Designing a minibinder against a Burkholderiales cupin

How does a small helical protein hold on to a surface where backbone hydrogen-bonding groups, greasy side chains and charges lie side by side? That is the problem at this site on a cupin from Burkholderiales, made up mainly of strands and a neighbouring loop.

Target sequence: MKGGGPIRHRPRPSLHPTGTDILHDVIDTDRDAFVAALAGEGFDEVVTVAREPDEALDVHAHPFEAKALILEGELTIRTGETEQHYRAGDIFHLRANEAHSERYGPAGVRYLVGRK

Starting minibinder, 79 residues: QIIDDASVGSALERMAFANVEGRPPDVEREASRMGRASARALREYVREEGPSFEAVLEYMKGYYPGYYERFMRRLRRRR

Co-folded model of the target and the binder:
Amino acid sequence: MKGGGPIRHRPRPSLHPTGTDILHDVIDTDRDAFVAALAGEGFDEVVTVAREPDEALDVHAHPFEAKALILEGELTIRTGETEQHYRAGDIFHLRANEAHSERYGPAGVRYLVGRK
Amino acid sequence: QIIDDASVGSALERMAFANVEGRPPDVEREASRMGRASARALREYVREEGPSFEAVLEYMKGYYPGYYERFMRRLRRRR
Repeated sequence: MKGGGPIRHRPRPSLHPTGTDILHDVIDTDRDAFVAALAGEGFDEVVTVAREPDEALDVHAHPFEAKALILEGELTIRTGETEQHYRAGDIFHLRANEAHSERYGPAGVRYLVGRK
Repeated sequence: QIIDDASVGSALERMAFANVEGRPPDVEREASRMGRASARALREYVREEGPSFEAVLEYMKGYYPGYYERFMRRLRRRR
């Protein structure tokens, strides 16, 4: 549970009001908007990551800044004494070289991440 | 361009195995197989620490622990 840090970013609900394609458009629209925002924020690498159910990674860091949109499943990130839980539609943000550990939910996790 | 993260792991493993086989890793070739941020980070690290076996392993362990574990399993199989 967040202890007063930055507000968790959740992509807006789809602004597409009608049609038989609305369910398809909701997920694609959120992803497309996120990718566009990444480009505007200077993230010059975009990667899709998938992790196995109930697996974990011990404490490590990334040599780049990472900002990610969760597409499916869930993950928990621990930074120091703080844990934050993310599920589909949520966004996580880690600074370059920020130490953290990760744990994935019972359906694993899939996310799209920008790096810079 | 959306890149598959597995290409980073394969590149780092090739660098590590080059060292195991007594050959210098081709850092620029491997960096070209990564996204721009990943490649920039690798080049900077190698510039400061060199591309030795120990340096490559520390990079993998610190930044890519899943790929590090996979490499260590493959290394043990060869031995």

At the start, the binder's N-terminal loop pairs with the target strand around Val46 and Thr48, while its later helices lie against target residues including Glu45 and the loop from His60 to Pro63. Each step makes substitutions in the parent sequence, meaning the best design so far. Every structure and every effect on binding here is computed, not measured.

1. Would proline in place of Arg36 be a step backward for this binder? No, the prediction is a step forward. In the binder's third helix, Arg36 rests against target Asp44, whereas proline finds no lasting partner. The binder shifts: its Ile2 reaches target Leu112, its Ile3 target Glu45 and its Tyr63 target Phe64, while its Asp5 and Ala37 let go of target Arg115 and Glu45, respectively. The gain probably comes from this new seating. Pro36 is carried forward.

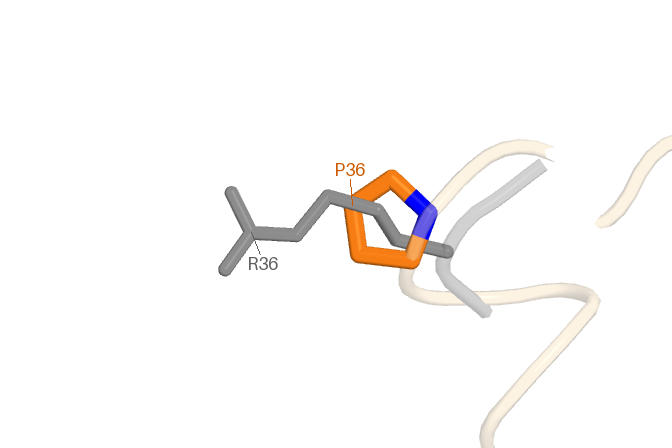
Proline (orange) in place of Arg36 (gray), with the old binder laid onto the new pose and no target residue (blue elsewhere) close enough to draw. Only one of the repeated predictions is pictured each time, with dashes for its possible hydrogen bonds; the text goes by what most predictions agree on, which may be fewer bonds.

2. How would you characterise the effect of valine in place of Asp5? Strongly unfavourable: predicted binding suffers badly. In the parent sequence, this first-helix residue forms a backbone hydrogen bond with target Thr48, touches target Val49 and makes a salt bridge with target Arg51. The variant cannot be placed reliably, plausibly because valine has no charge to offer the arginine.

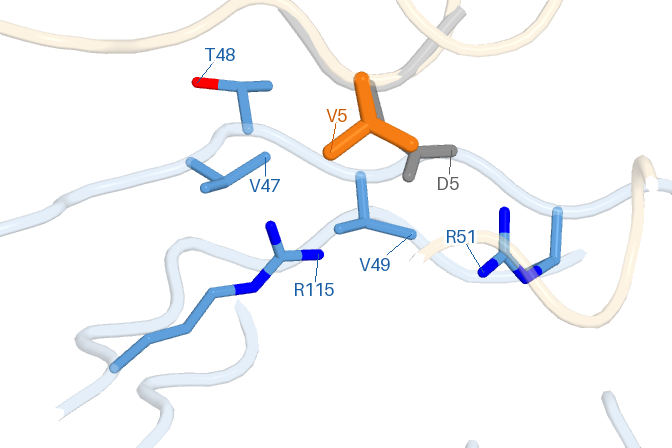
Valine in place of Asp5, laid onto the earlier pose beside target Thr48, Val49 and Arg51.

3. Can you tell me whether leucine in place of Lys61, with tryptophan in place of Gly62, improves or worsens binding? The pair is predicted to worsen it. In the fourth helix, leucine only grazes target Ala61, as lysine does, while tryptophan presses on target Ala61 and Pro63, in a loop that glycine merely brushes. These contacts do not explain the loss.

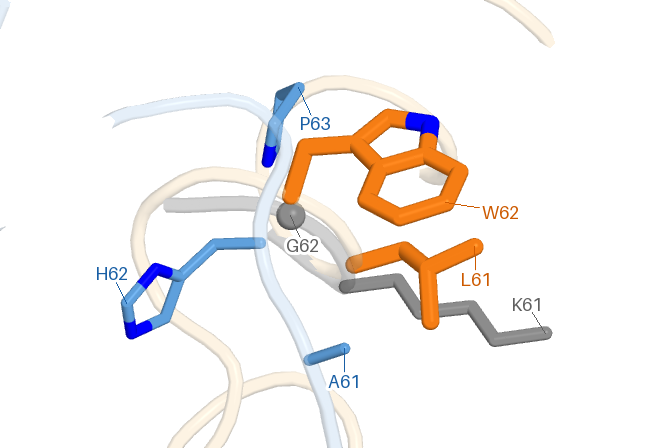
Tryptophan in place of Gly62 and leucine in place of Lys61, with target Ala61, His62 and Pro63.

4. Would glutamate in place of Asp5, phenylalanine in place of Tyr45 and arginine in place of Glu48 set the binder back? No, modelled binding improves. Binder Glu5 keeps aspartate's contacts, including the bridge to target Arg51, and its longer chain also lies against target Val47. Binder positions 45 and 48, in the third helix, have no persistent target contact before or after. Credit cannot be divided, and all three join the parent sequence.

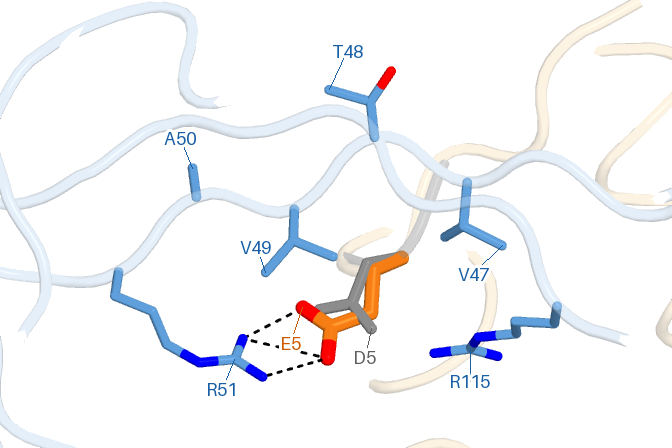
Glutamate in place of Asp5, with target Val47, Thr48, Val49 and Arg51.

5. What is the effect of tyrosine in place of both Ile2 and Glu5, with asparagine in place of Asp4? Very unfavourable: computed binding falls steeply, and no dependable arrangement emerges. Binder Ile2 normally nestles against target Val46, Val47, Thr48 and Leu112, while binder Asp4 only skims target Thr48. A ring may fit poorly where isoleucine sits, and tyrosine cannot replace glutamate's salt bridge.

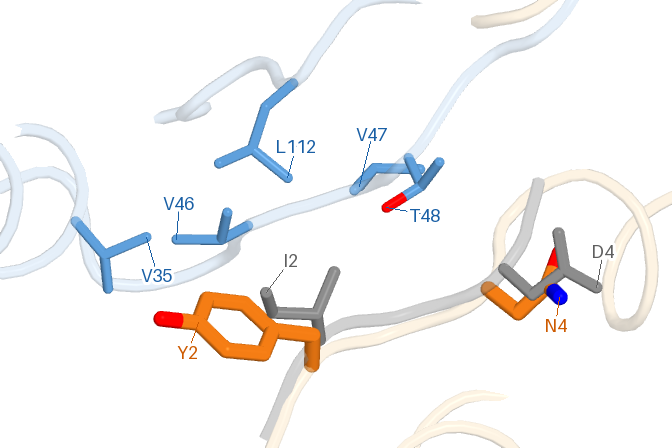
Tyrosine in place of Ile2 and asparagine in place of Asp4, laid onto the earlier pose near target Val46, Thr48 and Leu112.

6. Do valine in place of Ile3 and aspartate in place of both Glu5 and Glu69 improve or worsen binding? Neither; the prediction looks neutral. Binder Val3 preserves the backbone hydrogen bonds with target Val46 and Thr48. Binder Asp5 loses target Val47 but still bridges to target Arg51. In the fifth helix, binder Asp69 stays on target Leu57, shedding both a hydrogen bond to target Asp58's backbone and a close approach to its like charge, effects that may cancel. The parent sequence stands.

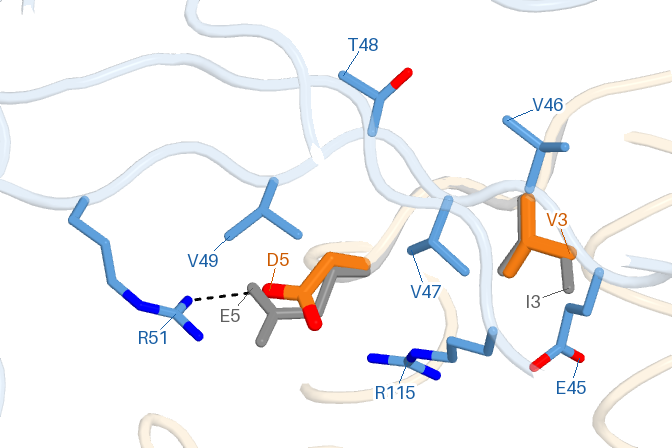
Aspartate in place of Glu5 and valine in place of Ile3, with target Val46, Val47, Thr48 and Arg51.

7. Would alanine in place of Gly66, with glutamine in place of Glu69, be a step backward? No, a predicted step forward. In the fifth helix, alanine's methyl group settles on target Leu57, which glycine hardly reaches. Glutamine keeps glutamate's contact with that leucine and its hydrogen bond to target Asp58's backbone, and now lies against the aspartate without charge repulsion. Either change could help, and both are carried forward.

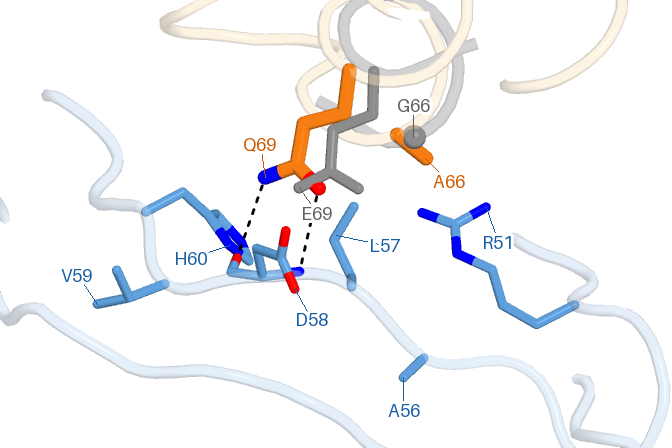
Glutamine in place of Glu69 and alanine in place of Gly66, with target Leu57 and Asp58.

8. How would you characterise serine in place of Asp4 together with threonine in place of Glu5? Highly unfavourable: expected binding drops sharply. Serine has no stable target contact, and threonine trades glutamate's contacts for a hydrogen bond to target Arg115. The binder moves, its Ile2 leaving target Val47 and Leu112 as its Pro36 meets target Asp44 and Glu45. Its hold on the strand seems to loosen.

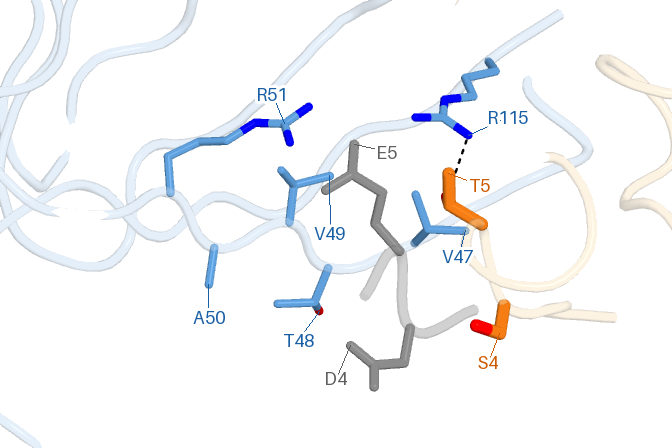
Threonine in place of Glu5 and serine in place of Asp4, with target Thr48, Arg51 and Arg115.

9. Can you tell me whether threonine in place of Glu5, alone, improves or worsens binding? It worsens predicted binding. Threonine keeps the contact with target Val47 and the backbone pairing with target Thr48, even adding a hydrogen bond there, but loses target Val49 and Arg51. The extra bond apparently cannot make up for the salt bridge.

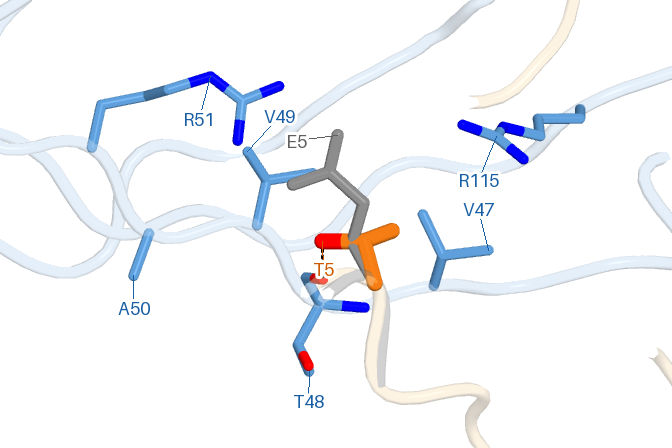
Threonine in place of Glu5, with target Val47, Thr48, Val49 and Arg51.

10. Would asparagine in place of Ile2 and leucine in place of Glu5 be a setback? Yes, modelled binding worsens greatly. Polar asparagine holds target Val46 but loses target Val47 and Leu112. Leucine keeps glutamate's packing and backbone bond, but not the bridge to target Arg51. Both losses probably contribute.

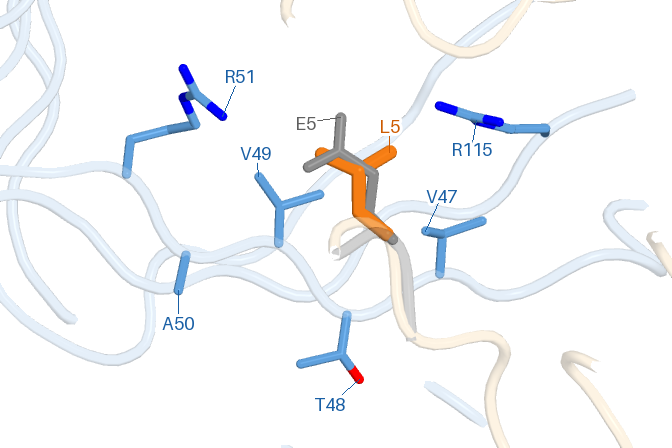
Leucine in place of Glu5, with target Val47, Val49 and Arg51.

11. What is the effect of leucine in place of Glu5 with serine in place of Ala66? Severely unfavourable in the prediction, with no trustworthy placement of the binder. The pair removes the acid facing target Arg51 and brings a hydroxyl to the position beside greasy target Leu57; either could be responsible.

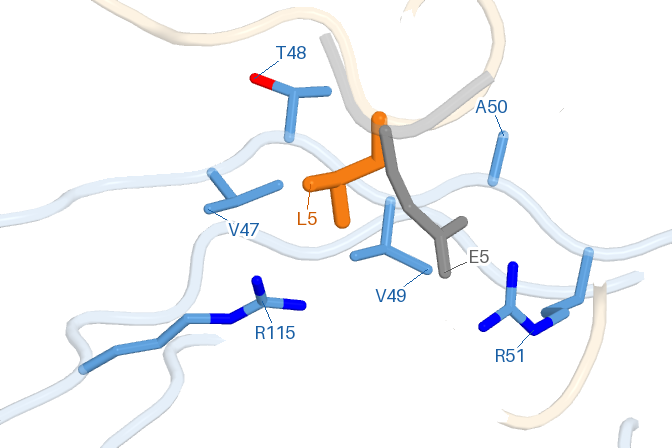
Leucine in place of Glu5, laid onto the earlier pose near target Val47, Val49 and Arg51.

12. Does alanine in place of Tyr63 improve or worsen binding? Neither; computed binding is about the same. This fourth-helix position loses target Pro63 but still touches target Phe64 and hydrogen-bonds through its backbone to target Arg115, while binder Pro65 gains target Leu57. The ring appears dispensable, though the parent sequence keeps it.

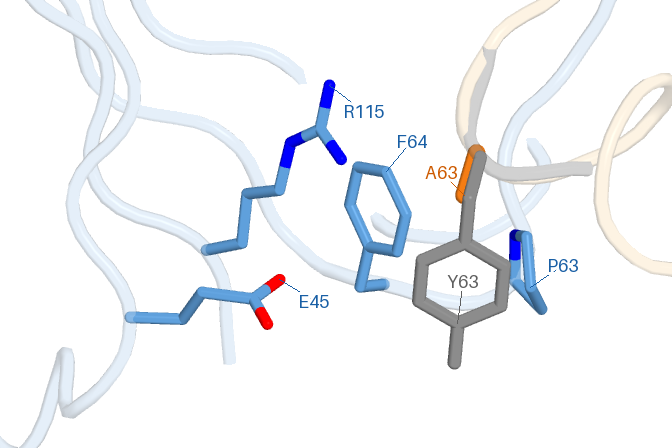
Alanine in place of Tyr63, with target Pro63, Phe64 and Arg115.

13. Would proline in place of Ala37 be a step backward? No, the prediction is more like standing still. Neither residue at this third-helix position stays in touch with the target in the current pose, which may explain the indifference. Alanine remains.

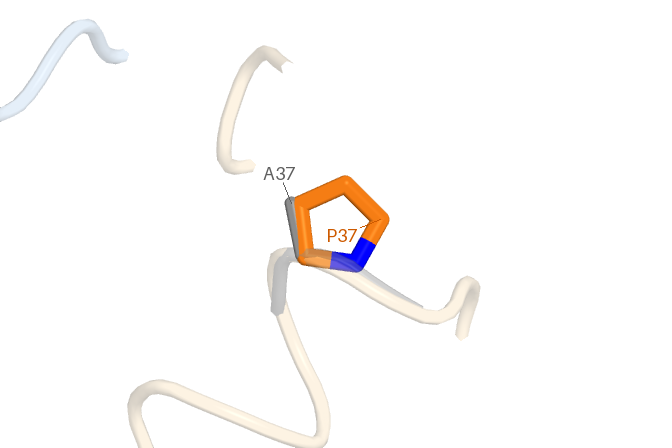
Proline in place of Ala37, with no target residue close enough to draw.

14. How would you characterise glutamine in place of Asp4, valine in place of Tyr64 and tryptophan in place of Gln69? Very unfavourable: predicted binding suffers heavily. The first two replace loop residues with only glancing target contacts, while tryptophan forfeits glutamine's hold on target Leu57 and Asp58. The binder shifts, and its Ile3 and Glu5 lose their backbone bonds with target Thr48. No single substitution can be blamed.

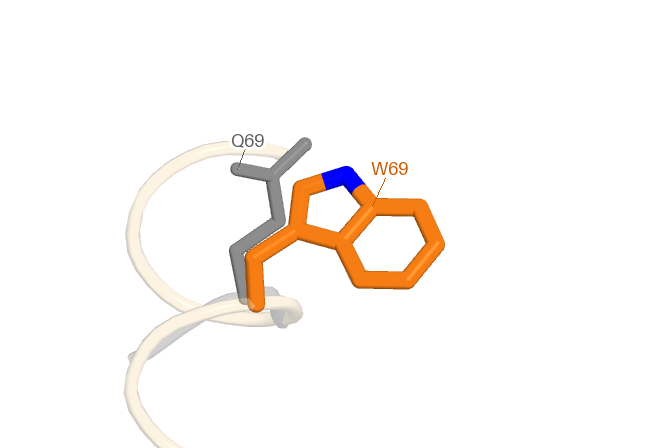
Tryptophan in place of Gln69, with the old binder laid onto the new pose and no target residue near enough to draw.

15. Can you tell me whether leucine in place of Ile2, with isoleucine in place of Glu5, improves or worsens binding? The pair greatly worsens modelled binding, leaving no convincing pose. Leucine is still greasy, so losing the charge opposite target Arg51 seems the likelier cause, although altered shape at binder position 2 may matter too.

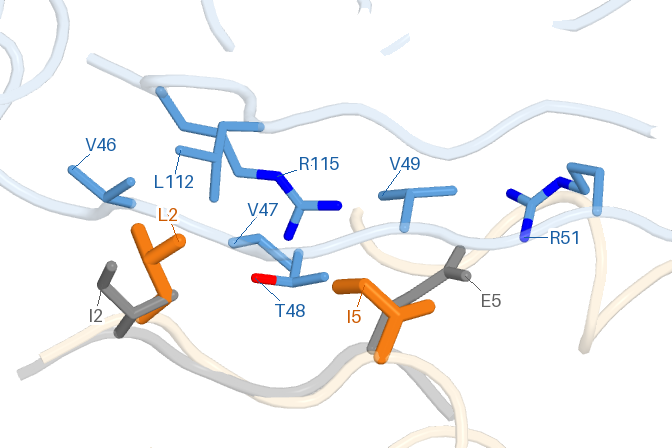
Isoleucine in place of Glu5 and leucine in place of Ile2, laid onto the earlier pose near target Val47, Arg51 and Leu112.

16. Would glutamate in place of Ile2, proline in place of Gly62 and phenylalanine in place of Tyr63 set the binder back? Yes, expected binding is far worse, and the binder's position becomes uncertain. Glutamate brings charge to a hydrophobic patch, and proline may distort the fourth helix. Phenylalanine is a weaker suspect, since even alanine is tolerated there.

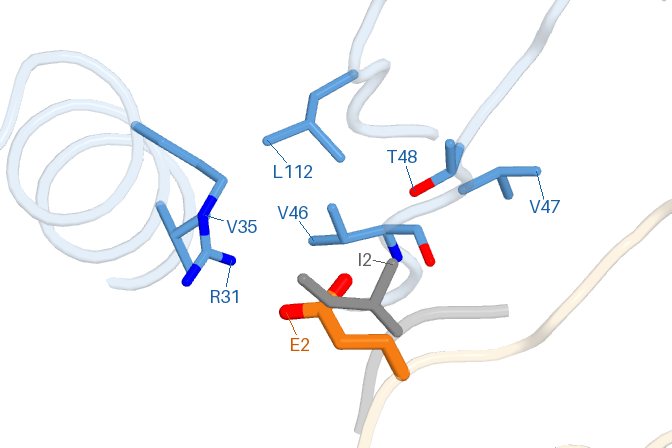
Glutamate in place of Ile2, laid onto the earlier pose near target Val46, Val47 and Leu112.

17. What is the effect of arginine in place of Tyr63 with aspartate in place of Gln69? Strongly unfavourable: computed binding suffers greatly. Arginine gains a salt bridge with target Glu45 but sits close to positively charged target Arg115. Aspartate keeps target Leu57 and loses target Asp58. Because the same aspartate appears in the neutral step 6, repulsion between the arginines is a plausible cause, though losing glutamine may also count.

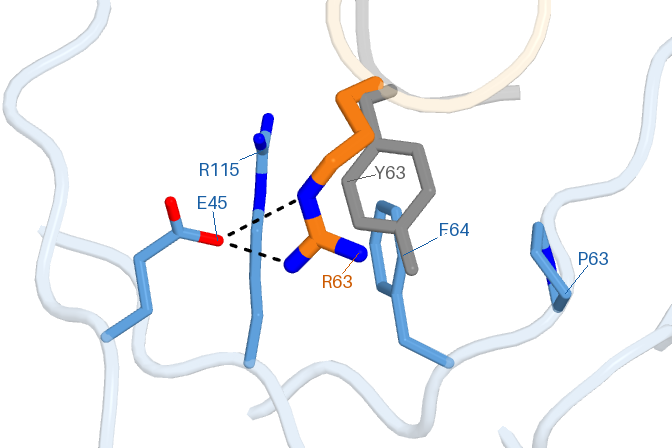
Arginine in place of Tyr63, with target Glu45, Phe64 and Arg115.

The best variant in the series comes from step 7 and is predicted to bind far better than the start, with a confidently modelled interface. It carries Glu5, Pro36, Phe45, Arg48, Ala66 and Gln69.

Final sequence: QIIDEASVGSALERMAFANVEGRPPDVEREASRMGPASARALREFVRREGPSFEAVLEYMKGYYPAYYQRFMRRLRRRR

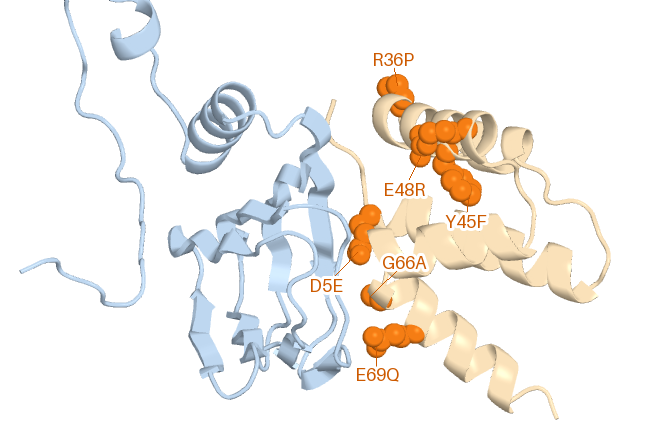
The whole final complex, with the target pale blue, the binder pale orange and side chains that differ from the start as orange spheres.

What does this target want from a binder? Along its strand, the predictions favor backbone pairing through binder positions 3 and 5, with isoleucine or valine at 3 and an acid at 5 to meet target Arg51. Every variant with an uncharged residue at 5 fares worse. They also favor binder Ile2 against target Val46, Val47 and Leu112, although it is never replaced alone.

Along the target's loop, the favored arrangement has binder Pro65 against target His60 and His62, a small nonpolar binder Ala66 on target Leu57, and a neutral, hydrogen-bonding binder Gln69 beside target Asp58. Binder position 63 accepts tyrosine or alanine, and binder Pro36 seems to help indirectly, through the pose. With less certainty, since these substitutions come in groups, the predictions argue against polar residues at binder position 2, tryptophan or proline at 62, positive charge at 63 and a bulky ring at 69.